Binder mutations against a halobacterial output domain

The target was the halobacterial output domain-containing protein from Halorubrum.

Target sequence: MIDEPNRTGNDDGSGTAGVVHSRYDWSETTPVEAVIEVVAVAVDREPTTLDSLSESIDTDALNEVFRSNDSGTVHEGTSVSFVFADRHVSVHASGDVFVSPVPSDE

Starting minibinder sequence: PPKKAEVKDEDGNNLIGVFYKDDDGNLAVIFYDEDDDDDKPVSVLYKKDGELTTYEGEDAEAAAAEVEAELA

A model of the two together, with the target as the first chain:
Amino acid sequence: MIDEPNRTGNDDGSGTAGVVHSRYDWSETTPVEAVIEVVAVAVDREPTTLDSLSESIDTDALNEVFRSNDSGTVHEGTSVSFVFADRHVSVHASGDVFVSPVPSDE
Amino acid sequence: PPKKAEVKDEDGNNLIGVFYKDDDGNLAVIFYDEDDDDDKPVSVLYKKDGELTTYEGEDAEAAAAEVEAELA
Repeated sequence: MIDEPNRTGNDDGSGTAGVVHSRYDWSETTPVEAVIEVVAVAVDREPTTLDSLSESIDTDALNEVFRSNDSGTVHEGTSVSFVFADRHVSVHASGDVFVSPVPSDE
Repeated sequence: PPKKAEVKDEDGNNLIGVFYKDDDGNLAVIFYDEDDDDDKPVSVLYKKDGELTTYEGEDAEAAAAEVEAELA
């Protein structure tokens, strides 16, 4: 099934400049799992070929940030952003994960 | 060296989360207000001995000091 690029149902690997978005349910999927999956799509690689996410952010702590919603620091409008695999990653308490290119200043 | 992430809270405040972990499974995130010049922690998420606690306000400063002494 071949669609127009950039969200008219486009191809799978080269959409809008490498920007990839997916939405997850944090009660069913951990933020760490979601990040790895979305980044793998964004860079068009198998997840096993990516650098370790733990070198960019503490993975257990990332998951705990979004698990502590009842009395924690993180609320529904909260997002956490960092760089991983040479991409900007944004994880939202809403379940949204965005992966985009890091601006380069050569 | 601790890992860092940008955090935006529900009120639109820009925070920096500094992430700590040791080999015993203890972990913490110290949240600082990116726009505040006093560099005092806003809150601390701390999982110690399997118990997760959140420290806010004045308690956050003491918790952050403990995290830096224990996990840094």

Every structure and outcome here was computed, and none was measured in a laboratory.

Round 1. The binder received E6G, L52P and T54D. On its first strand, E6 lay against target S81 and shared a backbone hydrogen bond with it, while L52 and T54 on the fifth strand only grazed the target. Next to the starting design, the variant was predicted to bind better, and it became the running best. G6 kept the backbone bond, P52 rested against target E64 and R67, and D54 formed a salt bridge with target R67 and a hydrogen bond to target H75. These fifth-strand contacts may explain the gain.

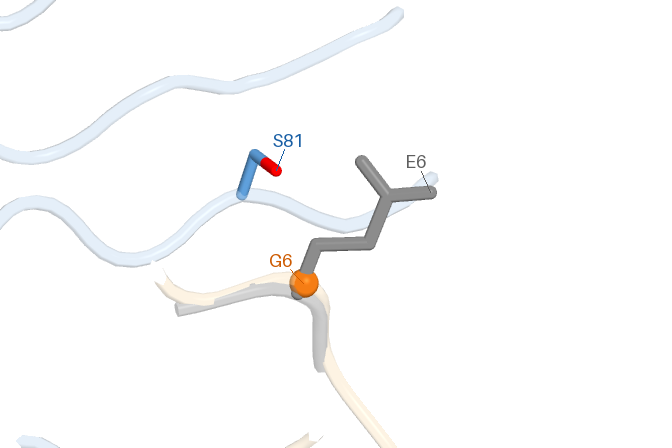
E6G beside target S81, with the old side chain in gray, the new one in orange and the target in blue. The close-ups each come from a single predicted structure, whose polar contacts are dashed; some don't hold up in repeat predictions, and the text doesn't count them.

Round 2. E10L, F19K and L27A were combined. The loop residue E10 touched target G77, second-strand F19 lay against target I57, D58 and A61, and third-strand L27 covered target D60, A61 and E64. Per the model, these mutations probably lowered affinity sharply, and they were dropped. No reliable complex emerged, plausibly because two large hydrophobic side chains had left the same patch.

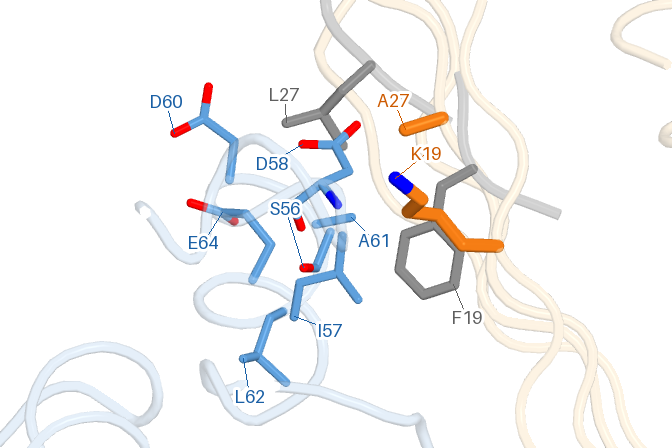
F19K and L27A near target I57, D58, D60, A61 and E64.

Round 3. V7F, P52L and D54Y replaced a first-strand valine that skimmed target T78 to V80 and the two residues contacting target R67. Judged against the running best, they conferred greatly diminished predicted binding and were discarded. F7 reached target V65 and V80, L52 made a backbone hydrogen bond to target S71, and Y54 lay along target G72 to V74. The added packing apparently could not replace the lost salt bridge, though F7 may also have been too bulky.

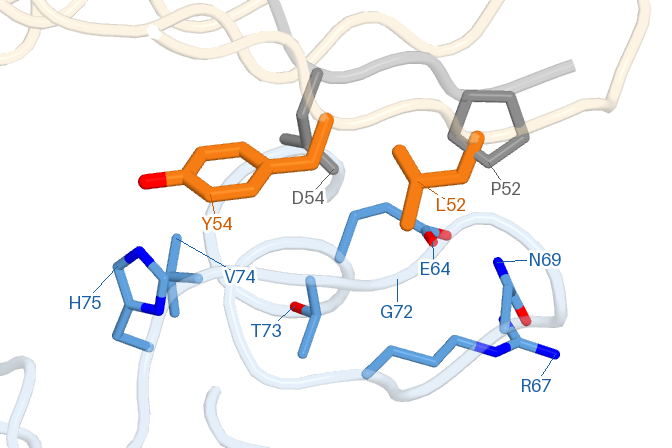
D54Y and P52L with target E64, R67 and G72 to H75.

Round 4. K8E, K21E and Y46F came next. First-strand K8 paired with the backbone of target S79, second-strand K21 formed a salt bridge with target D58, and fourth-strand Y46 had no lasting contact. The variant was predicted to bind about as well as the running best, which stayed in place. E21 sat near the like charges of target D58 and D60 but hydrogen-bonded to the target backbone at D60 and A61, while binder K3 took over the salt bridge. Gains and costs may have cancelled.

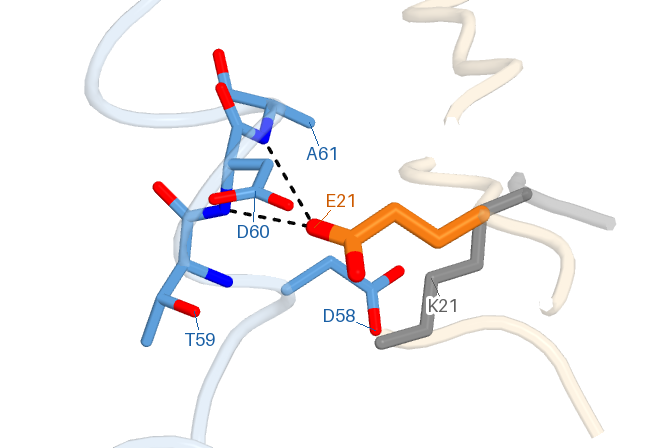
K21E beside target D58, T59, D60 and A61.

Round 5. K8E was tried alone, at the position paired with target S79. Per the model, it probably lowered affinity, and it was not kept. The backbone bond survived, but binder D54 lost its links to target R67 and H75, and binder P52 parted from target R67. The local contacts did not explain these distant losses.

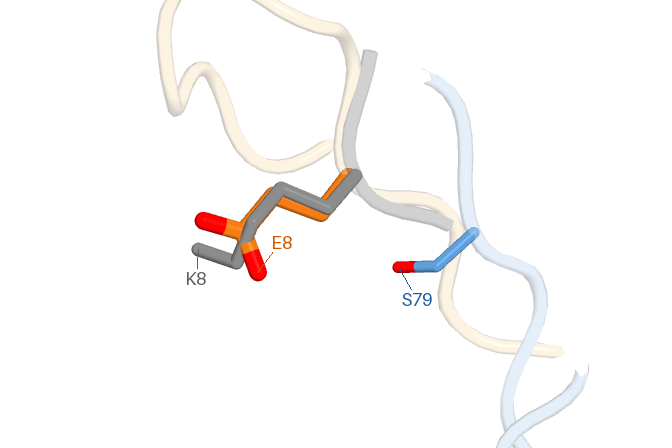
K8E beside target S79.

Round 6. F19R replaced the ring lying against target I57, D58 and A61. Judged against the running best, it conferred far weaker predicted binding and was dropped. The binder could no longer be placed with confidence. A flexible, charged side chain was probably a poor substitute for a flat nonpolar ring, even with an acidic target residue nearby.

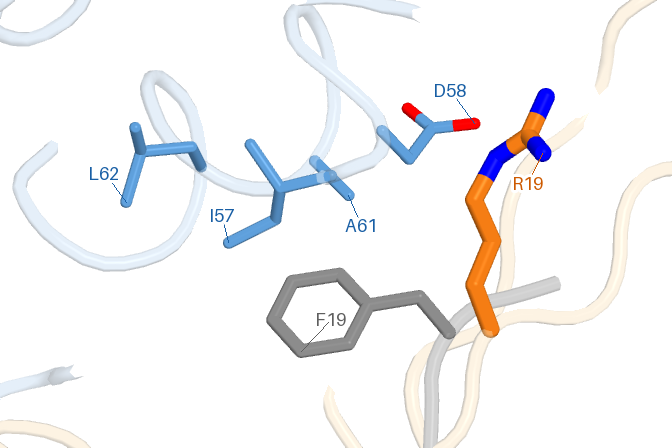
F19R, laid onto the earlier design's pose, with target I57, D58, A61 and L62.

Round 7. P52A changed the proline resting on target E64 and R67. Next to the running best, the variant was predicted to bind worse and was set aside. A52 only brushed target E64 and S68, and binder D54 lost its bonds to target R67 and H75. Proline's compact, rigid ring may both supply contact and help position the nearby aspartate.

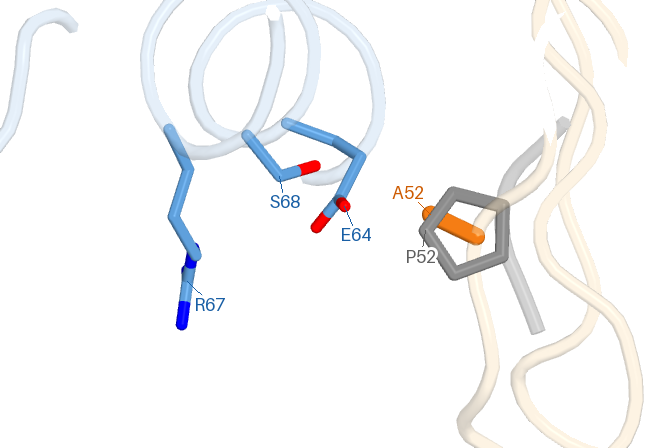
P52A with target E64, R67 and S68.

Round 8. A5I, F19M and K47E were made together. First-strand A5 scarcely met the target, F19 covered target I57, D58 and A61, and fourth-strand K47 formed a salt bridge with target E64. The model indicated a large loss of affinity, and the running best stood. The binder shifted: I5 met target I57, A61, L62 and V80, M19 lay on target D60, A61 and E64, and E47 paired with target R67 while close to target E64. Repulsion between the glutamates, loss of the ring and added bulk at position 5 could each have contributed.

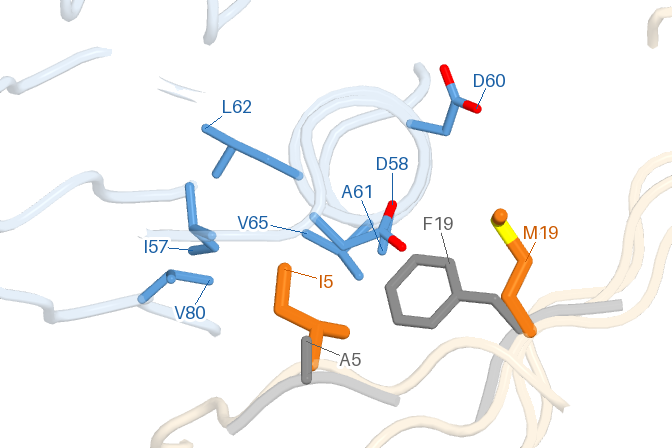
A5I and F19M, with the old binder laid onto the new pose, near target I57, D60, A61, L62 and V80.

Round 9. E10R, K21E and E51K altered the loop contact with target G77, the salt bridge to target D58 and a fifth-strand position without lasting contact. Judged against the running best, they conferred improved predicted binding and were carried forward. R10 touched target H75 and G77, E21 hydrogen-bonded to the target backbone at D60 and A61, and binder K3 paired with target D58, although binder D54 lost its salt bridge and hydrogen bond. A carboxylate suits the exposed amides at the start of a helix, which may have offset the acidic surroundings of E21, but its share of the gain was not isolated.

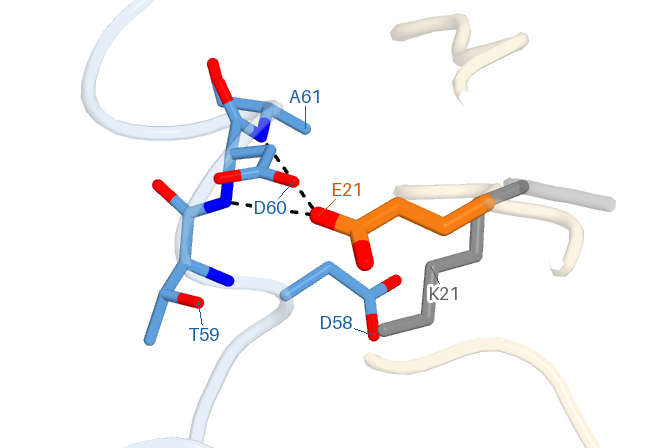
K21E with target D58 to A61.

Round 10. G6L, K8T and V29F changed the residues paired with target S81 and S79 and a third-strand valine just reaching target A61 and V65. The variant was predicted to bind far worse than the running best and was discarded. Both backbone bonds remained, L6 touched target S81, and F29 pressed on target A61 and V65, but binder K3, E21 and L45 lost contacts. The larger side chains may have propped the surfaces apart.

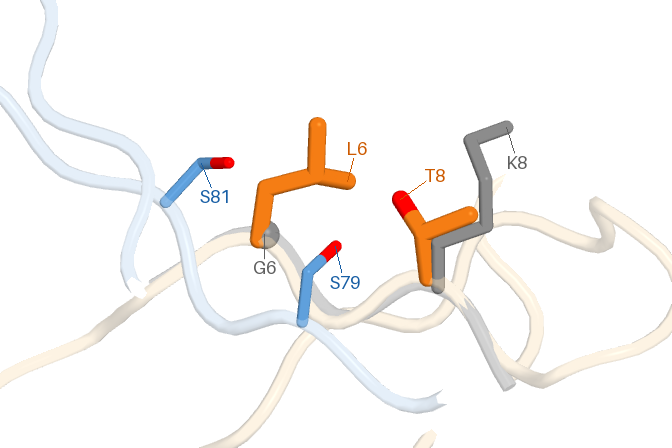
G6L and K8T opposite target S79 and S81.

Round 11. V7H replaced the valine skimming target T78 to V80. Per the model, it probably cut affinity greatly, and it was not retained. H7 hydrogen-bonded to the backbone of target S79, while binder K3 lost its salt bridge to target D58. Despite its light contact, a small, strand-favoring valine seemed to fit here better than a ring.

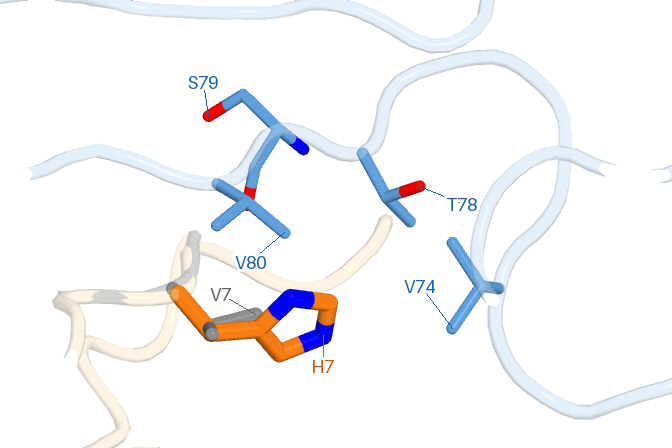
V7H near target V74, T78, S79 and V80.

Round 12. K8Q, L27W and V44I followed. K8 paired with target S79, L27 covered target D60, A61 and E64, and fourth-strand V44 had no persistent contact. Judged against the running best, the set conferred much weaker predicted binding and was dropped. Q8 and W27 kept the same partners, but binder K3 lost its bridge to target D58. Tryptophan may have been too large for this face of the target helix.

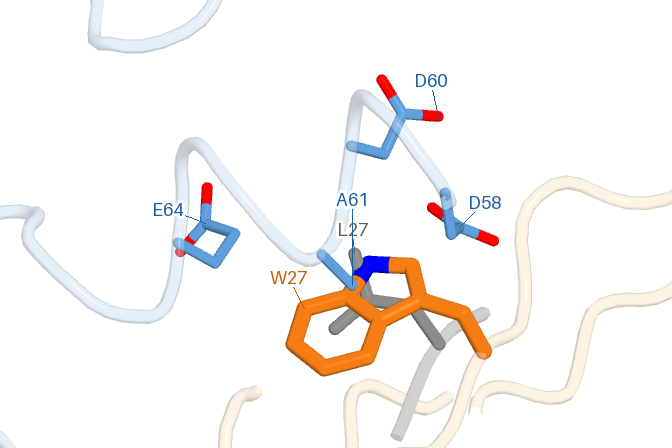
L27W with target D58, D60, A61 and E64.

Round 13. A28L, V29D and L45M were combined. Third-strand A28 and V29 both grazed target A61, and fourth-strand L45 lay against target E64 and V65. Next to the running best, the variant was predicted to bind far worse and was abandoned. It had no dependable bound arrangement. One possible cause was the charge of D29 facing nonpolar target A61 and V65.

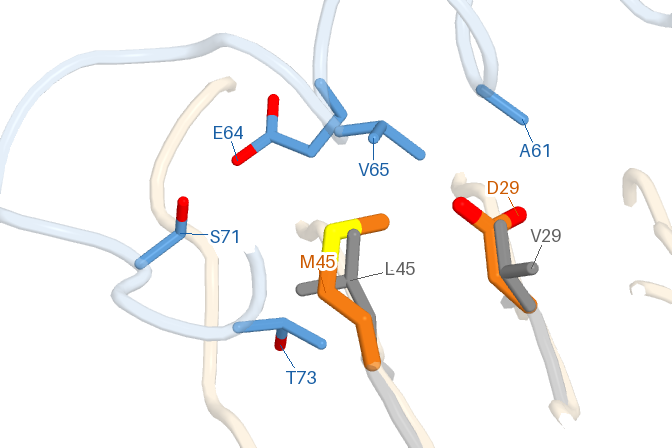
L45M and V29D, laid onto the earlier design's pose, near target A61, E64 and V65.

Round 14. K8E, opposite target S79, was tried on the binder now carrying R10, E21 and K51. Per the model, it probably boosted affinity, and it joined the running best. The backbone bond persisted, binder L45 reached target H75, and binder P52 and D54 regained target R67. Since the same mutation had been unfavorable in round 5, its effect seemed indirect and dependent on the rest of the binder.

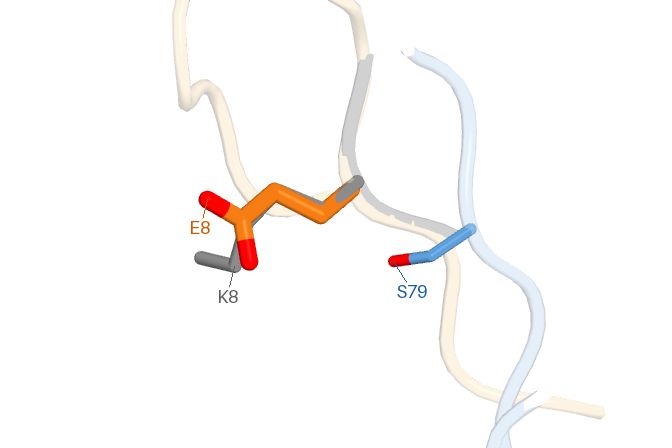
K8E opposite target S79.

Round 15. Y20L, L27A and F31E came together. Second-strand Y20 made a backbone hydrogen bond to target D58, L27 covered target D60, A61 and E64, and third-strand F31 had no lasting contact. Judged against the running best, they conferred greatly diminished predicted binding and were dropped. The complex became uncertain, as it had with L27A in round 2, though removing two aromatic residues might also have disturbed the binder's fold.

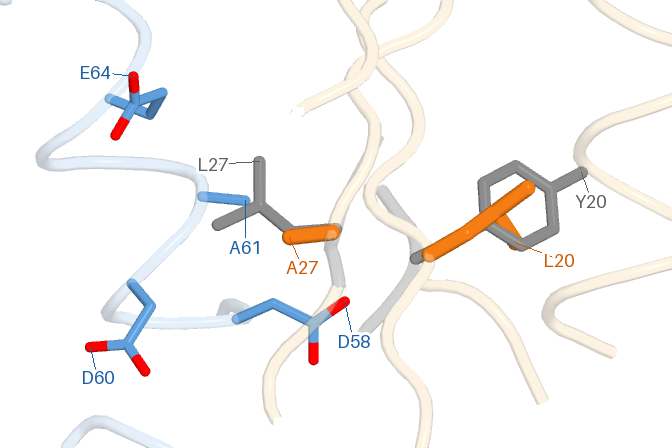
L27A and Y20L, laid onto the earlier design's pose, with target D58, D60, A61 and E64.

Round 16. F19W, L45F and D54G changed the ring on target I57, D58 and A61, the leucine on target E64, V65 and H75, and the aspartate bonded to target R67 and H75. The variant was predicted to bind far worse than the running best and was discarded. No trustworthy placement resulted, perhaps because larger rings crowded the interface while glycine removed a salt bridge.

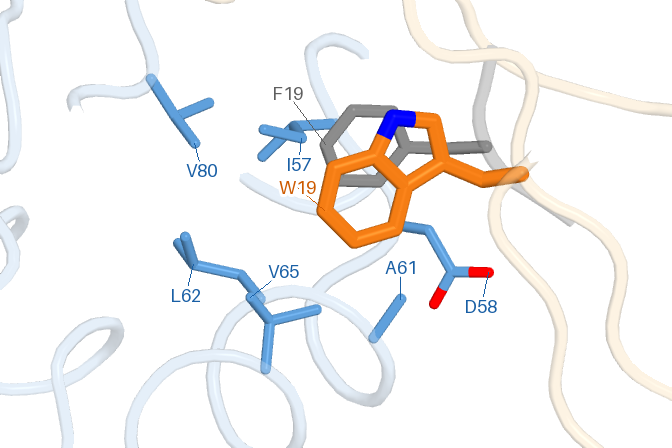
F19W among target I57, D58, A61, L62, V65 and V80.

Round 17. E8L, D9E and P52W were introduced. E8 paired with target S79, neighboring D9 brushed target G77 and T78, and P52 rested on target E64 and R67. The model pointed to a steep fall in affinity, and the running best stood. With the binding geometry unresolved, contacts offered no explanation, although round 7 suggested a cost to losing proline.

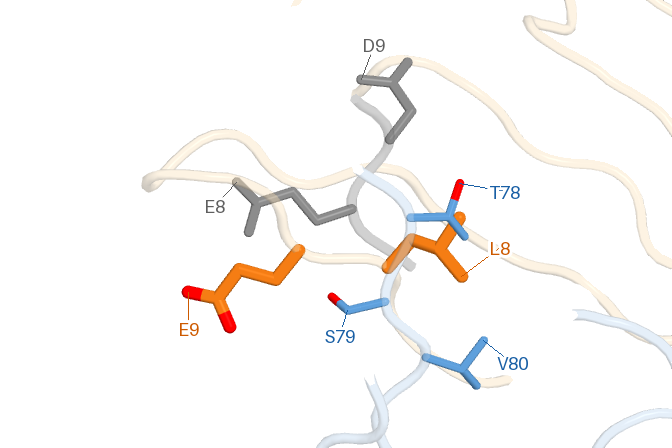
E8L and D9E beside target T78, S79 and V80.

Round 18. E8P, R10K and E21R altered the pairing with target S79, the contact with target G77 and the hydrogen bonds to the target backbone from T59 to A61. Judged against the running best, they conferred far weaker predicted binding and were not kept. No reliable complex was obtained. Proline lacks an amide hydrogen for strand pairing, and arginine cannot accept hydrogen bonds as glutamate does, so either could have been responsible.

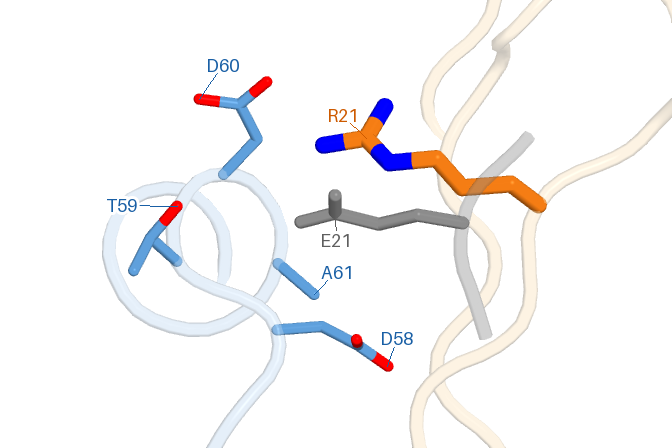
E21R, laid onto the earlier design's pose, with target D58 to A61.

The overall best design came from round 14 and carried E6G, K8E, E10R, K21E, E51K, L52P and T54D. It was predicted to bind far better than the start, with a confidently modelled interface.

Final sequence: PPKKAGVEDRDGNNLIGVFYEDDDGNLAVIFYDEDDDDDKPVSVLYKKDGKPTDYEGEDAEAAAAEVEAELA

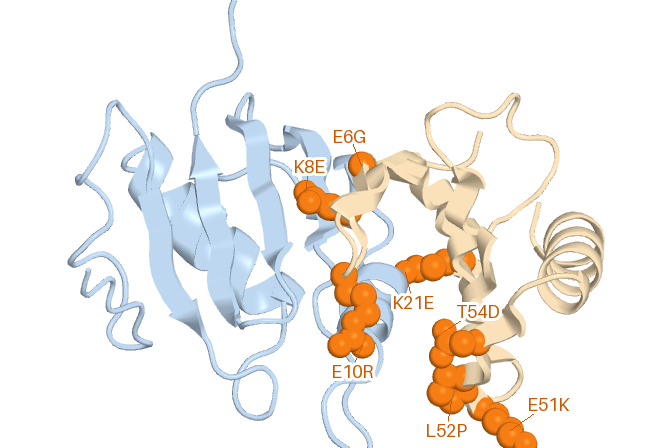
The whole final complex, with the target in pale blue, the binder in pale orange and side chains that differ from the start as orange spheres.

The predictions favor a binder whose first strand pairs with target S79 and S81 through the backbone at positions 8 and 6, and whose sheet covers the target from I57 to V65 with hydrophobic side chains. Phenylalanine at binder position 19 and leucines at 27 and 45 supplied that cover, with small valines at 7 and 29. Around it, the predictions favor a hydrogen-bond acceptor at binder position 21 for the start of the target helix, lysines at 3 and 47 for target D58 and E64, and proline at 52 with aspartate at 54 for target R67. Glutamate at binder position 8 helped only in the later background.

The predictions argue against a positive charge at binder position 19, a ring at 7 and the loss of proline at 52. Less certainly, since these came with other mutations, they argue against resizing binder L27, enlarging or charging V29, and putting proline in the pairing strand. Extra contact from a bulkier side chain was not, by itself, a sign of better predicted binding.